How does a binder grip a set of helices where greasy side chains sit among acids, serines and glutamines? That was the problem posed by this site on an HPt domain-containing protein from Geoalkalibacter. A nanobody had to cover exposed hydrocarbon while leaving the polar groups beside it either a partner or access to water.

Target sequence: MSSNTLPPPVDLTDLIEDLGSQKSVISSLIEQFNIDCPRYVRTLNEAICQKDGAKIEKTAHSMKSLLGIFQALQAYALAEEVEQRGRENKFEGIDALAVELNQEVERVQTYLARF

Starting nanobody: QVQLVESGGGSVQAGGSLRLSCAASGNTSNIFIMGWFRQAPGKEREGVAALIWDASWKYYADSVKGRFTVSLDNAKNTVYLQMNSLKPEDTALYYCAAFALYVSRSLKSHRIDAYWGQGTQVTVSA

A model of the two together, with the target as the first chain:
Amino acid sequence: MSSNTLPPPVDLTDLIEDLGSQKSVISSLIEQFNIDCPRYVRTLNEAICQKDGAKIEKTAHSMKSLLGIFQALQAYALAEEVEQRGRENKFEGIDALAVELNQEVERVQTYLARF
Amino acid sequence: QVQLVESGGGSVQAGGSLRLSCAASGNTSNIFIMGWFRQAPGKEREGVAALIWDASWKYYADSVKGRFTVSLDNAKNTVYLQMNSLKPEDTALYYCAAFALYVSRSLKSHRIDAYWGQGTQVTVSA
């Protein structure tokens, strides 16, 4: 399995159908994502270091909201798993999940930069 | 299903104020954006103001910045549009809209559904 079989990091079909004539709304959403996501990644990493399950859950939940806007399914699924682990205070392997999530968020940001 | 009930439209002289309300009911747990759009006769619908449901992001069209304020009352599932310093150019049918995200992992699918109110008329006379 190689990187050329990876699905696209986002699916903008519905967003464009619903808001496509509103380019300034879409641009504003992308701008907010670029501001908030690095902050959420830092907060998540800190919460994992502290083994703060509630903060892990809350931060991952906020990331899901932003990722859902762009239908970033792969990043959304990783954030959802991190959220569940925070809710259950299950920290085994959560560092590796957070690395995967950050990598997928970076793919999303790179894709959205072309807008 | 999400139902949107708008109120607060009407007629006012230039320089006046109006406050629009939009109450959401039904299956509201998946709403992530609510906002206001407007359409004048013969024009395309345009976004006026919107927010993400937790109010962390707000959008305003350039033509209304500094005059309009969008806000959310989470307890009432209600979004407001405070319109100050109204101009004749603000005359339009104002629609409330809500956007909900649905993710079905069993079907490996997702979509955004849009829900629209019936619209409320705002008329600003010179």

All structures and effects on binding described here came from a structure prediction model, with nothing measured at the bench. Residues are numbered sequentially along each chain, not by an antibody scheme. A script chose the swaps, and each trial was compared with the best design so far, called the working design.

## Trial 1: Leu101Glu

Leu101, in the nanobody's CDR3 loop, rested against the target's Gly68. Swapping it for glutamate was predicted to weaken binding, so leucine stayed. The variant could not be placed reliably, but a glycine surface offers nothing to balance a charge, which probably made the carboxylate costly to bury.

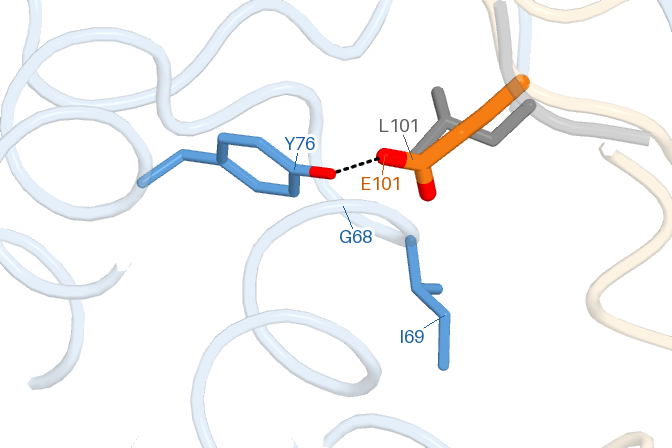
Leu101Glu near the target's Gly68, Ile69 and Tyr76, with the old side chain gray, the new one orange and target residues blue. In every panel, a dashed line is a polar contact in that particular model; the description keeps to bonds found in a majority of the models.

## Trial 2: His110Leu

Farther along CDR3, His110 touched the target's Gln71 and Leu73. The calculation favored leucine here, and it joined the working design. Leu110 kept both neighbors, reached the target's Tyr76 and made a backbone hydrogen bond to Gln71. A nonpolar side chain probably suited this leucine and tyrosine surface better than a polar ring did.

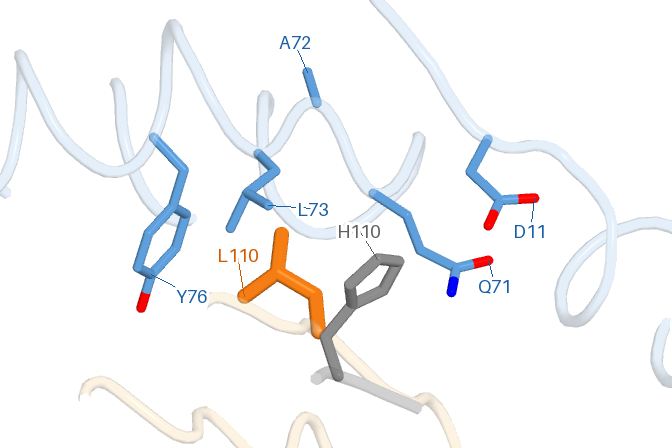
His110Leu beside the target's Gln71, Leu73 and Tyr76.

## Trial 3: Ile112Leu

Ile112 in CDR3 lay against the target's Asp14, Ile69 and Gln71, with a backbone hydrogen bond to Asp14. Leucine left predicted binding about the same and was not kept. It preserved that bond while trading Ile69 and Gln71 for the target's Leu15, apparently an even exchange.

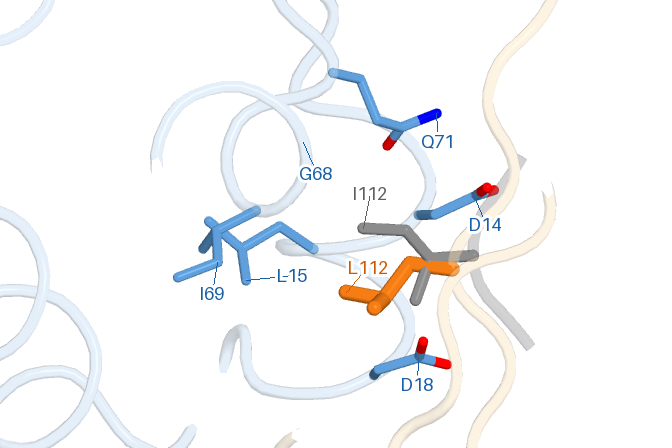
Ile112Leu among the target's Asp14, Leu15, Ile69 and Gln71.

## Trial 4: Lys108Thr

Lys108 in CDR3 only grazed the target's Met1 and Leu73. Threonine was predicted to strengthen binding and was carried forward. It merely brushed Leu73 itself, but the binder's Leu107 now met the target's Ala77 and Glu80, while the binder's Arg105 lost its salt bridge to Glu80. The benefit may have come from the loop settling differently.

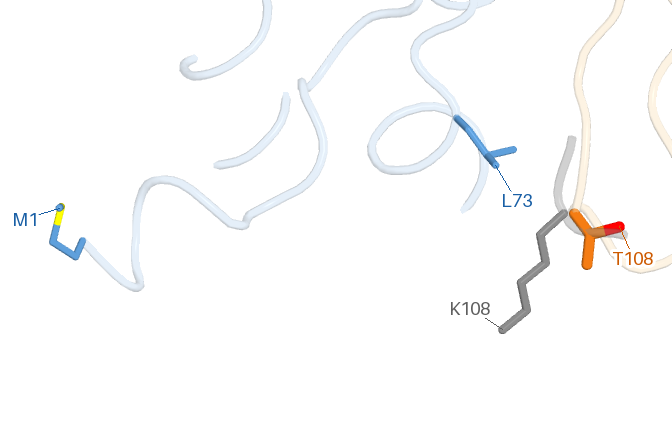
Lys108Thr near the target's Met1 and Leu73.

## Trial 5: Tyr59Arg

In CDR2, Tyr59 hydrogen-bonded to the target's Ser24 and lay across Ser24, Val25 and Ser28. Arginine was strongly disfavored by the calculation and was discarded. No dependable arrangement of the complex emerged. A flexible, charged chain was plausibly a poor substitute for a flat ring on this uncharged patch.

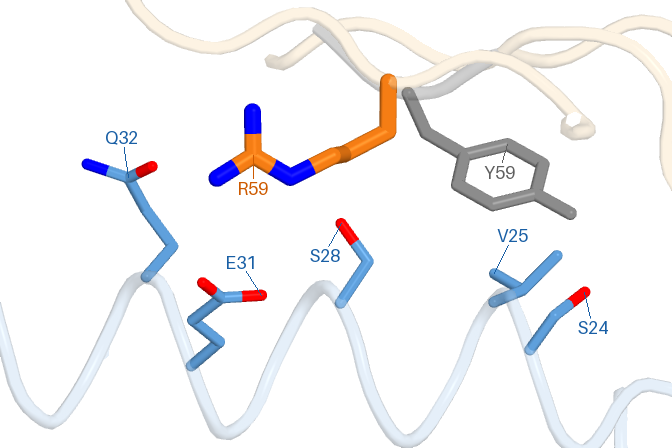
Tyr59Arg, laid onto the earlier design's pose, beside the target's Ser24, Val25 and Ser28.

## Trial 6: Phe99His

Phe99 in CDR3 covered the target's Asp18 and Leu19. With histidine there, predicted binding weakened sharply, so phenylalanine remained. His99 touched Asp18 alone, and its smaller, more polar ring was probably a poorer partner for the hydrocarbon of Leu19.

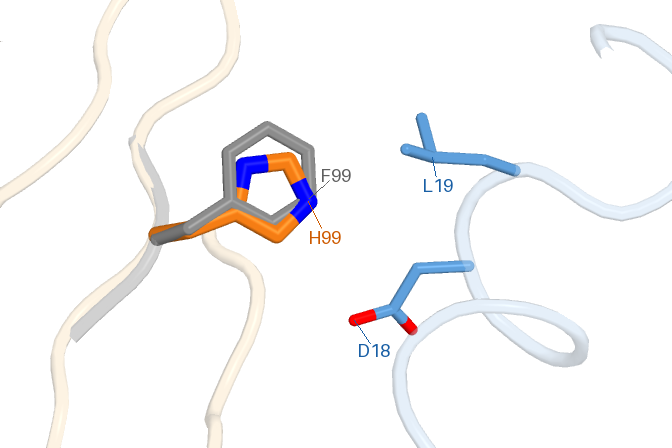
Phe99His next to the target's Asp18 and Leu19.

## Trial 7: Phe32Leu and Ile112Leu

Phe32 in CDR1 touched the target's Ile69, while Ile112 still met the target's Asp14, Ile69 and Gln71. Changing both to leucine was favored by the calculation, and both swaps entered the working design. Leu32 spread across the target's Ser65, Gly68 and Ile69, and the binder's Ile52 also met Ile69. Leu112 retained only its backbone bond to Asp14. Since Ile112Leu alone had made little difference earlier, a better fit at position 32 was the likelier cause, though that swap was never tried alone.

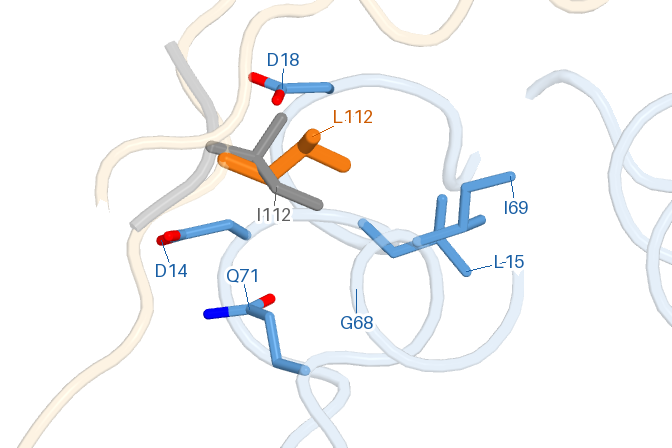
Ile112Leu near the target's Asp14, Leu15, Ile69 and Gln71.

## Trial 8: Asn30Gly and Ala55Leu

Neither Asn30 in CDR1 nor Ala55 in CDR2 had a lasting contact with the target. Together, glycine at 30 and leucine at 55 were predicted to strengthen binding, and both were kept. Gly30 remained off the interface, whereas Leu55 reached the target's Ser62 and Leu66. The longer side chain may have buried more nonpolar surface, but glycine can also reshape a loop, and the two effects could not be separated.

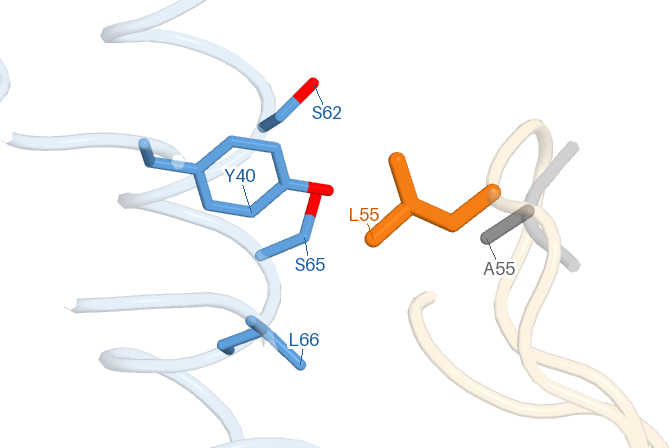
Ala55Leu with the target's Tyr40, Ser62, Ser65 and Leu66.

## Trial 9: Leu112Ser

In the working design, Leu112 now touched the target's Leu15, Ile69 and Gln71, besides its backbone bond to Asp14. The calculation disfavored serine, which was dropped. Ser112 kept the backbone bond and hydrogen-bonded to Gln71, but the nonpolar contacts vanished, as did the bond from the binder's Leu110 to Gln71. The new hydrogen bond apparently did not repay those losses.

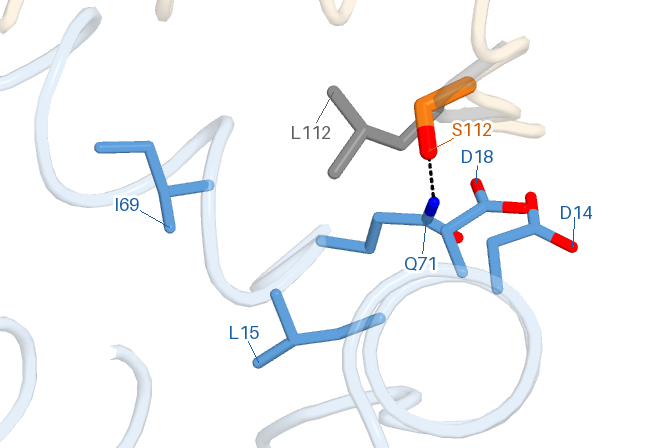
Leu112Ser among the target's Asp14, Leu15, Ile69 and Gln71.

## Trial 10: Leu101Tyr and Leu112Ile

Leu101 sat against the target's Gly68 and Tyr76, and Leu112 against its Leu15, Ile69 and Gln71. Introducing tyrosine and isoleucine, respectively, was predicted to weaken binding greatly, so neither was kept. Tyr101 hydrogen-bonded to Tyr76 but left Gly68, and Ile112 lacked the Leu15 contact. The binder's Leu107 also lost the target's Tyr76, and Leu110 lost Leu73. Isoleucine had been tolerated at 112 before, so the bulky tyrosine may have disturbed the loop, although this pair could not establish that.

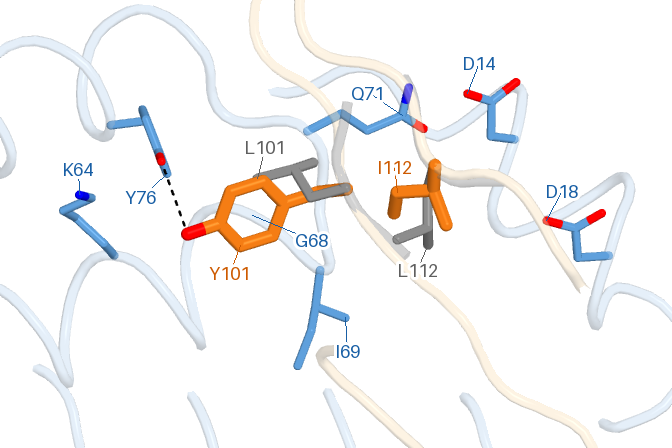
Leu101Tyr and Leu112Ile near the target's Asp14, Gly68, Ile69, Gln71 and Tyr76.

## Trial 11: Leu101Met and Leu112His

The same two leucines, with the same target neighbors, became methionine and histidine. This pair was disfavored by the calculation, leaving the working design unchanged. Met101 preserved the contacts with the target's Gly68 and Tyr76. His112 lost the target's Leu15 but hydrogen-bonded to the backbone of Gly68 and Ile69. The contacts alone did not explain the result. Stripping water from histidine or immobilizing methionine could each have carried a cost.

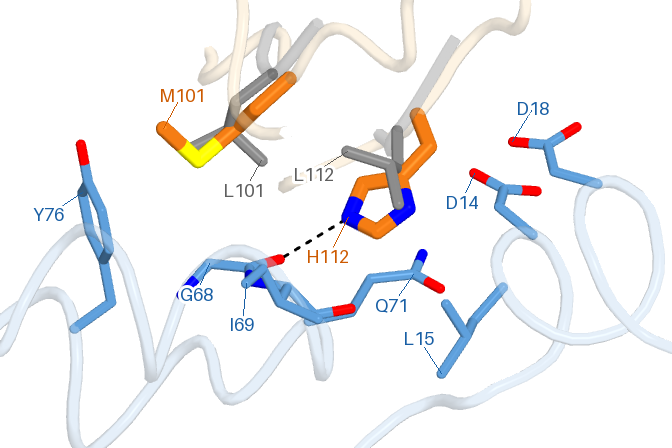
Leu101Met and Leu112His near the target's Leu15, Gly68, Ile69 and Tyr76.

## Trial 12: Phe99His and Leu110Trp

Phe99 covered the target's Asp18 and Leu19, while Leu110 met its Gln71, Leu73 and Tyr76. Predicted binding was much weaker with histidine and tryptophan in their places, and both were rejected. His99 kept both contacts this time. Trp110 added the target's Ala72 but lost the backbone bond to Gln71, and the binder's Leu107 came away from the target's Tyr76 and Glu80. Phe99His had been strongly disfavored alone, so tryptophan's share was uncertain.

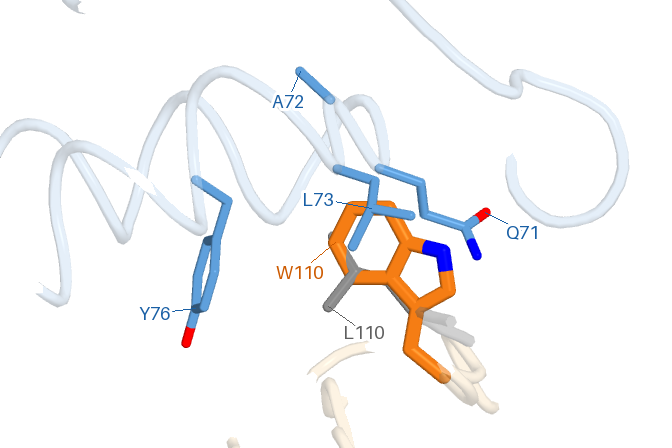
Leu110Trp beside the target's Gln71, Ala72, Leu73 and Tyr76.

## Trial 13: Trp53Arg

Trp53 in CDR2 had no consistent partner on the target. Arginine made no clear difference to predicted binding and was not adopted. It found no partner either, which probably explained why such a large chemical change was tolerated, even though some contacts shifted elsewhere.

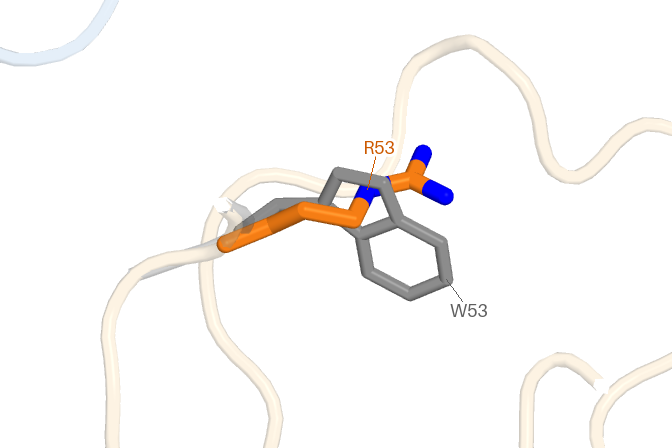
Trp53Arg, with no target residue close enough to be drawn.

## Trial 14: Asp113Asn

Asp113 in CDR3 made only glancing contact with the target's Asp18. The calculation was essentially indifferent to asparagine, so aspartate stayed. Asn113 remained just as peripheral, suggesting that any repulsion between the acids had been small. The binder's Arg111 gained a salt bridge to the target's Asp14, without evident net benefit.

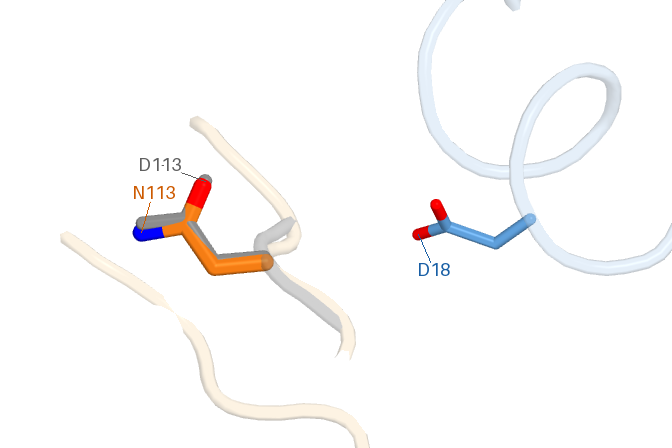
Asp113Asn near the target's Asp18.

## Trial 15: Tyr59Ser

Tyr59 lay over the target's Ser24 and Val25, hydrogen-bonded to the former. Serine was predicted to weaken binding and was set aside. It lost those contacts and only skimmed the target's Ser28. With arginine also disfavored here, the ring seemed to matter, both to cover Val25 and to hold a hydroxyl within reach of Ser24.

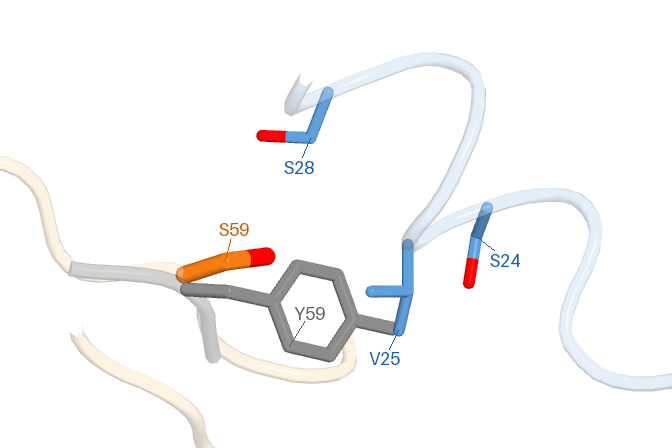
Tyr59Ser beside the target's Ser24, Val25 and Ser28.

## What the target wanted

The best design was the one from trial 8, carrying Asn30Gly, Phe32Leu, Ala55Leu, Lys108Thr, His110Leu and Ile112Leu. The calculation favored it over the start by a wide margin and modelled its interface with confidence.

Final nanobody: QVQLVESGGGSVQAGGSLRLSCAASGNTSGILIMGWFRQAPGKEREGVAALIWDLSWKYYADSVKGRFTVSLDNAKNTVYLQMNSLKPEDTALYYCAAFALYVSRSLTSLRLDAYWGQGTQVTVSA

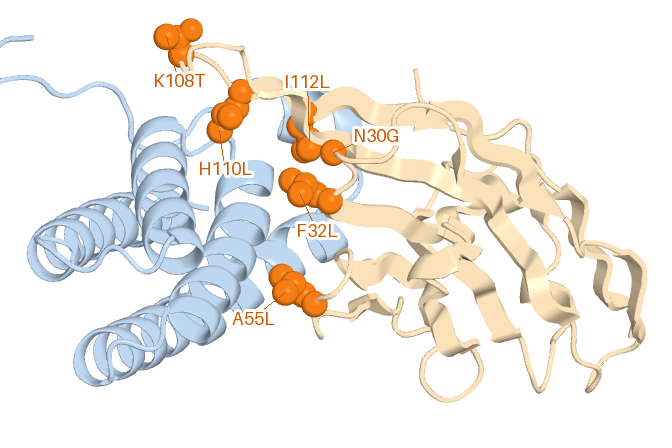
The whole final complex, with the target pale blue, the binder pale orange and side chains that differ from the start as orange spheres.

Above all, the predictions favored medium-sized nonpolar side chains along the target's stretch from Ser62 to Glu80. Binder leucines at 32, 55, 101, 107 and 110 covered it, and either leucine or isoleucine served at 112. Aromatic rings were preferred elsewhere: Phe99 over the target's Asp18 and Leu19, and Tyr59 over its Ser24 and Val25. The binder's Phe37 and Trp57 extended that coverage but were never varied, and backbone hydrogen bonds engaged the target's Asp14, Gln22 and Gln71. At the rim, threonine was favored over lysine at 108, while the swaps at 53 and 113 mattered little.

The predictions argued against charge at binder positions 59 and 101, serine at 59 and 112, and histidine at 99. Larger rings at 101 and 110 were suspect too, though seen only in paired swaps. An added hydrogen bond or salt bridge was not enough by itself, and the favored designs kept their nonpolar contacts snug while the backbone did much of the polar work.